# Side-chain swaps in an antibody Fv against a Bacillaceae helix-turn-helix protein

The target, a helix-turn-helix domain-containing protein from Bacillaceae: MKHQIEEFELESRIGEWLEKSGYRKDYVAKRLGVGIRQLNKYINGDSFPSVPRLFMMAELFGCTADDLYRKKAPKP

The starting Fv, numbered sequentially along each chain: VH: EVQLQESGPSLVKPSQTLSLTCSVTGDSVTRGEWNWIRKFPGNKLEYMGYIIGKGNTYYNPSLESRISITRDTSKNQYYLQLNSVTTEDTATYFCARLRMSTDEFYWGQGTTLTVSS VL: QAVVTQESALTTSPGETVTLTCRSSTGAVTTSNYANWVQEKPDHLFTGLIGGTSYRVPGVPARFSGSLIGDKAALTITGAQTEDEAIYFCALRYKITWVFGGGTKLTVL

Predicted starting complex, target first:
Amino acid sequence: MKHQIEEFELESRIGEWLEKSGYRKDYVAKRLGVGIRQLNKYINGDSFPSVPRLFMMAELFGCTADDLYRKKAPKP
Amino acid sequence: EVQLQESGPSLVKPSQTLSLTCSVTGDSVTRGEWNWIRKFPGNKLEYMGYIIGKGNTYYNPSLESRISITRDTSKNQYYLQLNSVTTEDTATYFCARLRMSTDEFYWGQGTTLTVSS
Amino acid sequence: QAVVTQESALTTSPGETVTLTCRSSTGAVTTSNYANWVQEKPDHLFTGLIGGTSYRVPGVPARFSGSLIGDKAALTITGAQTEDEAIYFCALRYKITWVFGGGTKLTVL
């Protein structure tokens, strides 16, 4: 029997790390090479950063890449 | 696996400053959120605050005028300082690592500190 | 200031299912409170069981599960064992801080 690959639903923690870091949004957006609108989409979970940008955020905030997302239970 | 160990005095006099050390192995204090939590007699737990790997801190407002959390990345340690203690600060103090991907705490063994004249 | 409330004590028997609850004074507990469950055994041995409402910490026995039931967070022990006798604390996240409940002493007879 073939198993379907379950996709994790992810909750963005990027907004929390932005708050913890004390950095301004425009500074972080500039460091990532994106606009503030795109950074807001990462914060709200409306889109995901590329893998390189994910690691750039982790280094900038002083956390690990997986600290930036919380795993939620997969949908049934 | 991350391990945390508290150390410091077991007795402090009222009005003095409580100072505790959390020694970390298996992970680096330069990354993530590093917490202090205390347990009073009678099973009451209080979240005291954190330091993140870049050095930014959060302090519980009930303690904000008295608490300081710092770190020494070369020793892989972080510290708790609580000023102007009273007997009401007698508690078991825990350092704890929050892994934010799962919101789990990894707890130290705890160290009991008594404030007594 | 939020208050987190737990049963003060519960008694169960080996093999039975028991559920501990965790209530917030501010309203229904949601996944945004990232309910956390911690076991305390003698000599202040704190072991994390559940994070983020339902995520079982690696190495924690499968009989422990976390969920939301009604307006509360819940820790369920399916098939309790004598070694599960302990004090169980929940913590709820409010923005960037945590508030702990008063703990439930679980007796397994």
């Amino acid at each position: 029997m073939k198993h379907q690959i379950e996709e994790f639903e992810l909750e963005s923690r990027i907004g929390e790390w932005l708050e913890k870091s004390g950095y301004r949004k425009d500074y972080v957006a500039k460091r990532l090479g994106v606009g503030i609108r795109q950074l807001n989409k990462y914060i709200n979970g409306d889109s995901f950063p590329s893998v390189p940008r994910l690691f750039m955020m982790a280094e900038l905030f002083g956390c690990t890449a997986d600290d930036l997302y919380r795993k939620k239970a997969p949908k049934p | 696996e991350v391990q945390l160990q508290e150390s410091g005095p077991s007795l402090v006099k009222p009005s003095q400053t409580l100072s505790l050390t959390c020694s970390v192995t298996g992970d680096s204090v330069t990354r993530g959120e590093w917490n202090w939590i205390r347990k009073f007699p009678g099973n009451k737990l209080e979240y005291m605050g954190y330091i993140i790997g870049k050095g930014n801190t959060y302090y519980n407002p009930s303690l904000e005028s008295r608490i300081s959390i710092t770190r020494d990345t070369s020793k892989n340690q972080y510290y708790l300082q609580l000023n102007s203690v009273t007997t009401e600060d007698t508690a078991t103090y825990f350092c704890a690592r929050l892994r934010m991907s799962t919101d789990e705490f990894y707890w130290g063994q705890g160290t009991t500190l008594t404030v007594s004249s | 200031q939020a208050v987190v409330t737990q049963e003060s004590a519960l008694t169960t028997s080996p093999g039975e299912t028991v559920t501990l609850t965790c209530r917030s004074s501010t309203g229904a507990v949601t996944t945004s409170n990232y309910a956390n469950w911690v076991q305390e055994k003698p000599d202040h041995l704190f072991t994390g069981l559940i994070g983020g409402t339902s995520y079982r910490v690696p190495g924690v026995p499968a009989r422990f599960s976390g969920s939301l039931i009604g307006d509360k967070a819940a820790l369920t022990i399916t098939g309790a064992q004598t070694e599960d006798e302990a004090i169980y604390f929940c913590a709820l996240r409010y923005k960037i801080t945590w508030v702990f409940g008063g703990g439930t002493k679980l007796t397994v007879l």

All structures and binding effects described here were computed, not measured.

## Heavy-chain Y50→F

In this binder, heavy-chain Y50→F was not predicted to alter binding, so the starting design remained the baseline. Tyrosine and phenylalanine at this CDR-H2 position both packed against target K20. The ring, which can lie along a lysine's hydrocarbon stem, seemed to matter more than the hydroxyl.

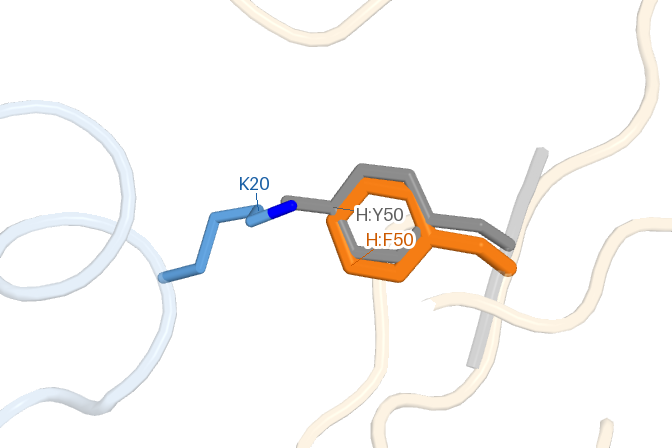
Heavy-chain Y50→F beside target K20, with the old side chain in gray, the new one in orange and target residues in blue. Here and below, any dashes link polar atoms that lie close in one sampled model; the text follows the consensus of the predictions, so the two can differ.

## Light-chain K95→I

The light-chain K95→I mutant was predicted to bind less strongly than the baseline and was dropped. This CDR-L3 lysine had no stable target contact, and isoleucine only grazed target E16. The contacts did not explain the loss, though removing a positive charge near a glutamate may have contributed.

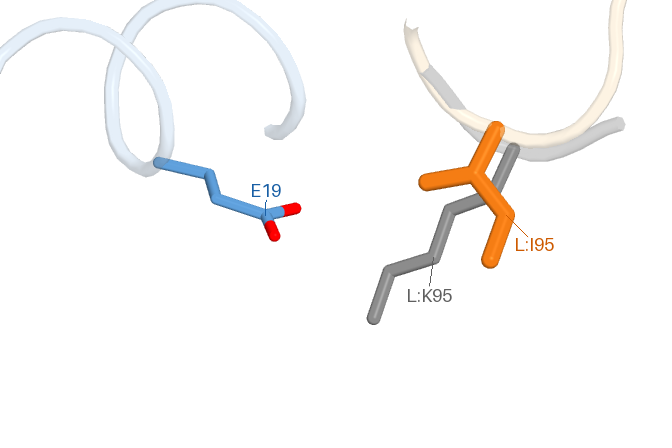
Light-chain K95→I, shown with target E19.

## Heavy-chain R31→K

When heavy-chain R31→K was modeled, the complex was essentially unaffected, and arginine stayed. In CDR-H1, it had brushed the target loop of G62, C63 and T64, while lysine packed on T64. Either long, basic side chain appeared to serve.

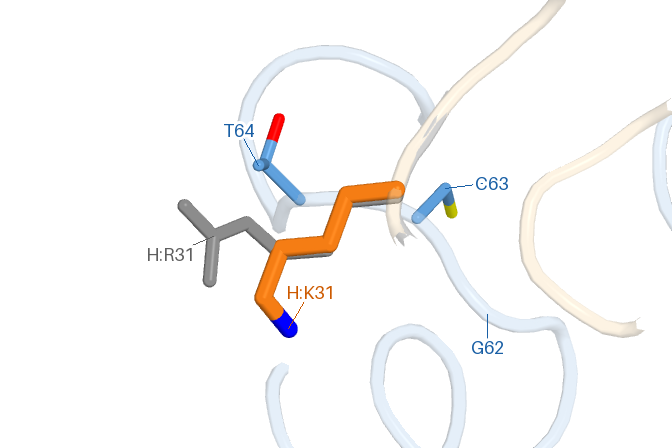
Heavy-chain R31→K beside target G62, C63 and T64.

## Heavy-chain K54→I

Set against the baseline, the heavy-chain K54→I mutant was superior in predicted binding and became the new baseline. The CDR-H2 lysine had packed on target F61 and G62. Isoleucine packed on target S21, Y23 and F61, and neighboring heavy-chain G53 gained a backbone-to-backbone hydrogen bond with target G62. A compact hydrophobic side chain probably suited this aromatic patch better than a flexible, charged one.

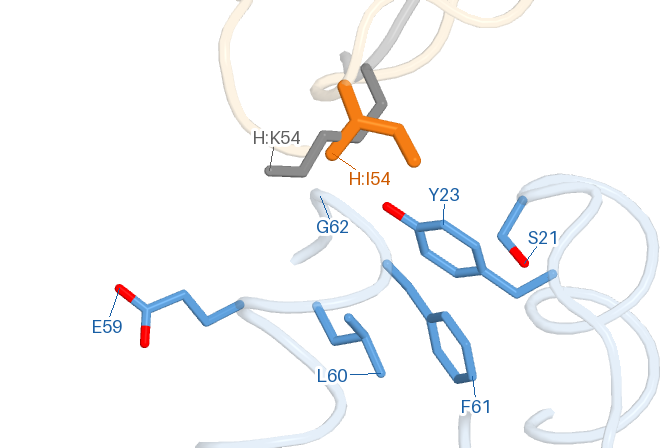
Heavy-chain K54→I with target S21, Y23, E59, L60, F61 and G62.

## Heavy-chain Y50→R

Put simply, heavy-chain Y50→R made the modeled binder stick less tightly, and it was discarded. Arginine gave up the packing on target K20 and hydrogen-bonded to the backbone of target S21. The pose shifted, bringing heavy-chain I54 against target E59 and L60 but breaking the salt bridge between heavy-chain E33 and target K20. That lysine apparently accepted either aromatic ring more readily than another positive charge.

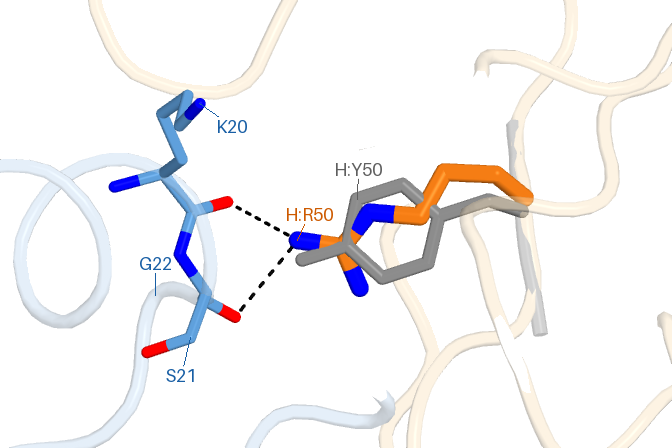
Heavy-chain Y50→R with target K20, S21 and G22, the old binder overlaid on the new pose.

## Heavy-chain I52→Y and G53→W

Predicted affinity fell sharply after heavy-chain I52→Y and G53→W, and neither swap was kept. In the baseline, I52 packed on target W17 and K20, while G53 hydrogen-bonded to the backbone of target G62. The mutant could not be placed reliably on the target, so its contacts were unknown. Large rings may have overcrowded this close-fitting stretch of CDR-H2, but the blame could not be assigned to either swap.

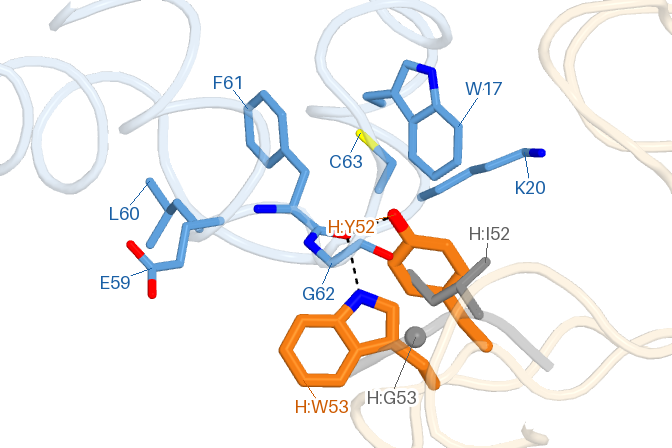
Heavy-chain I52→Y and G53→W with target W17, K20 and E59 through C63.

## Heavy-chain M100→K

Heavy-chain M100→K reduced predicted binding, so methionine was retained. This CDR-H3 residue had packed on target R13, E16, W17, K20 and D67, with backbone hydrogen bonds to R13 and D67. Lysine instead formed a hydrogen bond with target T64 and a salt bridge with D66, keeping only the packing on D67. The new polar contacts seemed a poor trade for a filled pocket.

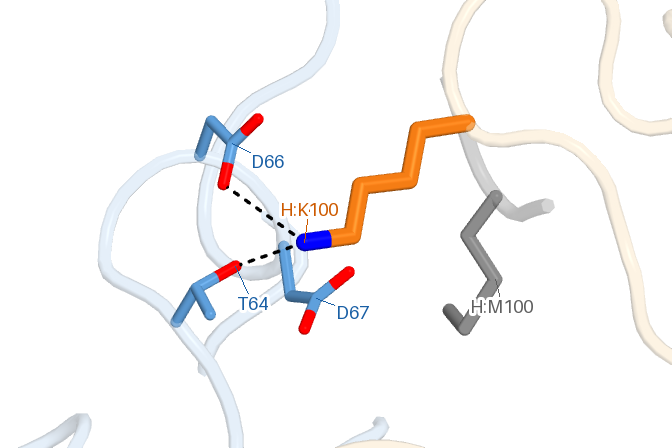
Heavy-chain M100→K with target T64, D66 and D67, the old binder overlaid on the new pose.

## Heavy-chain L98→G and light-chain R93→I

The mutant combining heavy-chain L98→G and light-chain R93→I was predicted to bind about as strongly as the baseline, which stood. At position 98 in CDR-H3, leucine and glycine both just grazed target D67. In CDR-L3, R93 had formed a salt bridge with target E16 while sitting near the like charges of target R13 and K20; isoleucine made no lasting contact. Losing attraction and repulsion together may have evened out, although the paired swaps could also have masked each other.

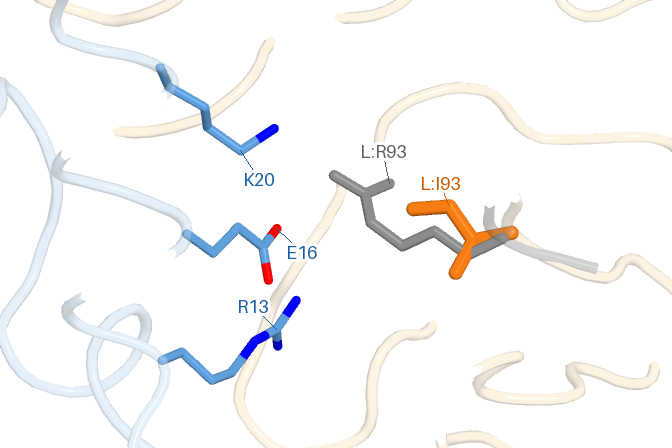
Light-chain R93→I with target R13, E16 and K20.

## Heavy-chain M100→G

When heavy-chain M100→G was modeled, the complex was destabilized, and the swap was rejected. Glycine preserved the backbone hydrogen bonds to target R13 and D67 but lost all of methionine's packing. The bond between heavy-chain G53 and target G62 also disappeared. As with lysine, the likely lesson was that the pocket beside target W17 needed hydrophobic bulk.

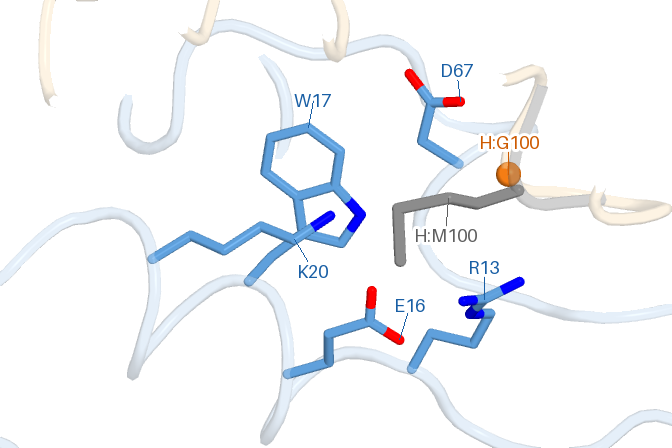
Heavy-chain M100→G with target R13, E16, W17, K20 and D67.

## Heavy-chain L98→W

Compared with the baseline, the heavy-chain L98→W mutant was inferior in predicted binding and was set aside. Leucine had lightly touched target D67, and tryptophan touched target R13 and E16 just as lightly. Meanwhile, heavy-chain M100 lost its hold on D67, and heavy-chain G53 its bond to target G62. Since glycine had been tolerated here in a paired swap, added bulk probably disturbed neighboring contacts while offering little itself.

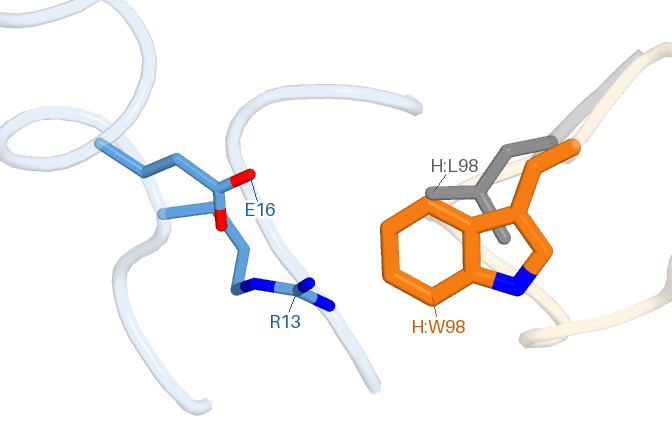
Heavy-chain L98→W beside target R13 and E16.

## Heavy-chain R97→Q and light-chain Y55→R

Together, heavy-chain R97→Q and light-chain Y55→R left the modeled binder sticking much as before, and neither was adopted. Glutamine in CDR-H3 lost arginine's salt bridge with target D67 and found no replacement. In CDR-L2, tyrosine had no stable contact, and arginine merely skimmed target K71. The salt bridge thus looked dispensable, at least in this combination.

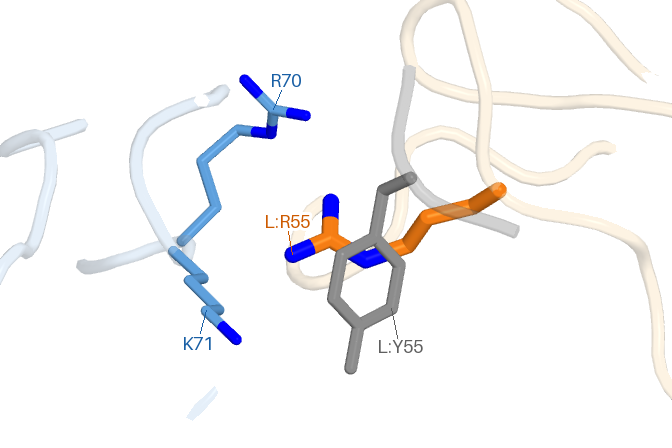
Light-chain Y55→R beside target R70 and K71.

## Heavy-chain R99→Y

Predicted affinity improved after heavy-chain R99→Y, and this mutant became the baseline. The CDR-H3 arginine had only brushed target D66 and D67, and tyrosine brushed D67 alone. Elsewhere, heavy-chain I54 gained packing on target G62. These small changes did not clearly account for the gain; tyrosine may have helped indirectly by shaping the loop.

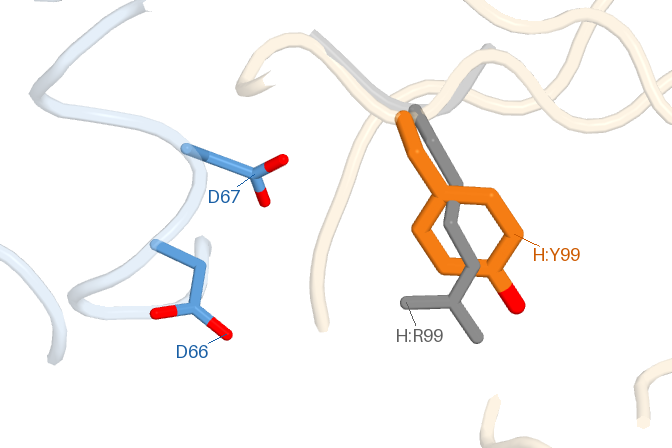
Heavy-chain R99→Y beside target D66 and D67.

## Heavy-chain M100→F and light-chain I96→P

Heavy-chain M100→F with light-chain I96→P boosted predicted binding, and both entered the baseline. Phenylalanine kept the backbone bonds and the packing on target R13, E16, W17 and D67. It also reached target K20, which methionine had by then stopped contacting.

In CDR-L3, proline gave up isoleucine's packing on target E16, and light-chain K95 took up contact with that glutamate. Heavy-chain R97 also regained its salt bridge with target D67. A rigid ring plausibly filled the pocket well, and proline may have reshaped its loop, but neither swap was tested alone.

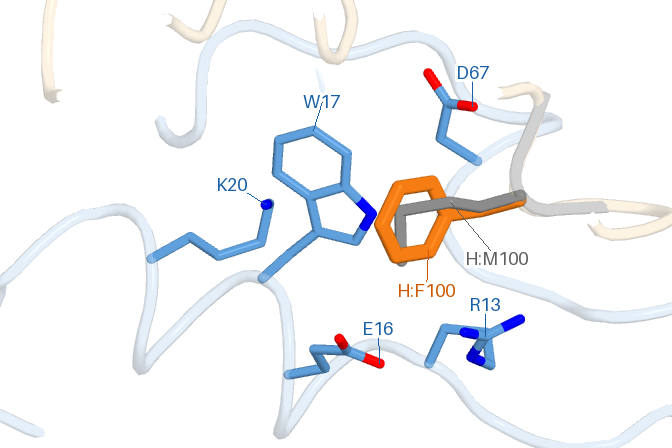
Heavy-chain M100→F with target R13, E16, W17, K20 and D67.

## Heavy-chain N56→D

The heavy-chain N56→D mutant was predicted to bind far less strongly than the baseline, so asparagine stayed. This CDR-H2 residue had hydrogen-bonded to the backbone of target K20 and S21, whereas aspartate made only glancing contact with them and G22. Asparagine's amide can donate hydrogen bonds to the carbonyls exposed at a helix end. Aspartate has nearly the same shape but cannot donate, and its charge was probably unwelcome there.

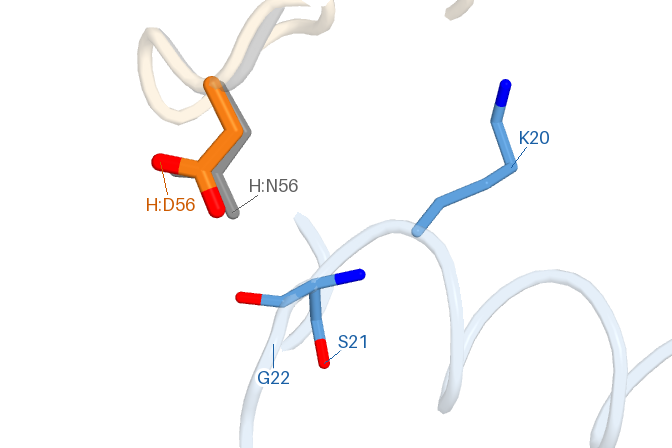
Heavy-chain N56→D with target K20, S21 and G22.

## Light-chain Y55→E

When light-chain Y55→E was modeled, the complex was about as stable as before, and the baseline was unchanged. Tyrosine had grazed target A73, and glutamate made no persistent contact. This position appeared too peripheral for charge to matter much.

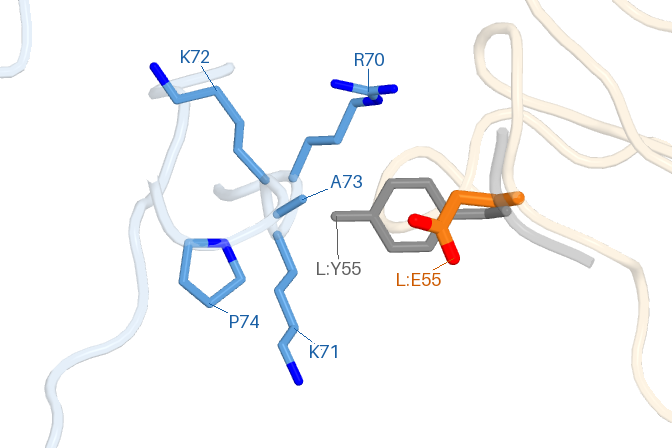
Light-chain Y55→E with target R70, K71, K72, A73 and P74.

## The resulting design

The best design carried heavy-chain K54→I, R99→Y and M100→F, plus light-chain I96→P. It had a confidently modeled interface and was predicted to bind far better than the starting Fv.

Its sequence: VH: EVQLQESGPSLVKPSQTLSLTCSVTGDSVTRGEWNWIRKFPGNKLEYMGYIIGIGNTYYNPSLESRISITRDTSKNQYYLQLNSVTTEDTATYFCARLYFSTDEFYWGQGTTLTVSS VL: QAVVTQESALTTSPGETVTLTCRSSTGAVTTSNYANWVQEKPDHLFTGLIGGTSYRVPGVPARFSGSLIGDKAALTITGAQTEDEAIYFCALRYKPTWVFGGGTKLTVL

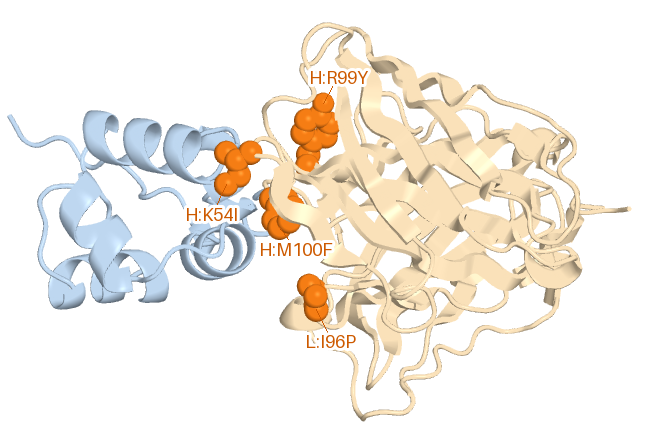
The final complex, with the target in pale blue, the binder in pale orange and the side chains that differ from the start as orange spheres.

## What the target wanted from a binder

The predictions favored hydrophobic packing around target W17, K20 and F61. That meant methionine or phenylalanine at heavy-chain 100, an aromatic ring at heavy-chain 50 and isoleucine at heavy-chain 54. They also favored a hydrogen-bond donor at heavy-chain 56 for the backbone of target K20 and S21, and tyrosine over arginine at heavy-chain 99.

Polar contacts surrounded this core. Heavy-chain E33 paired with target K20, heavy-chain D103 with target R13 and R70, and light-chain Y34 with target E11, though none of these was swapped. Light-chain 95 did better as lysine, which ultimately formed a salt bridge with target E16.

The models disfavored arginine at heavy-chain 50, tryptophan at 98, lysine or glycine at 100 and, most strongly, aspartate at 56 or large rings at 52 and 53 together.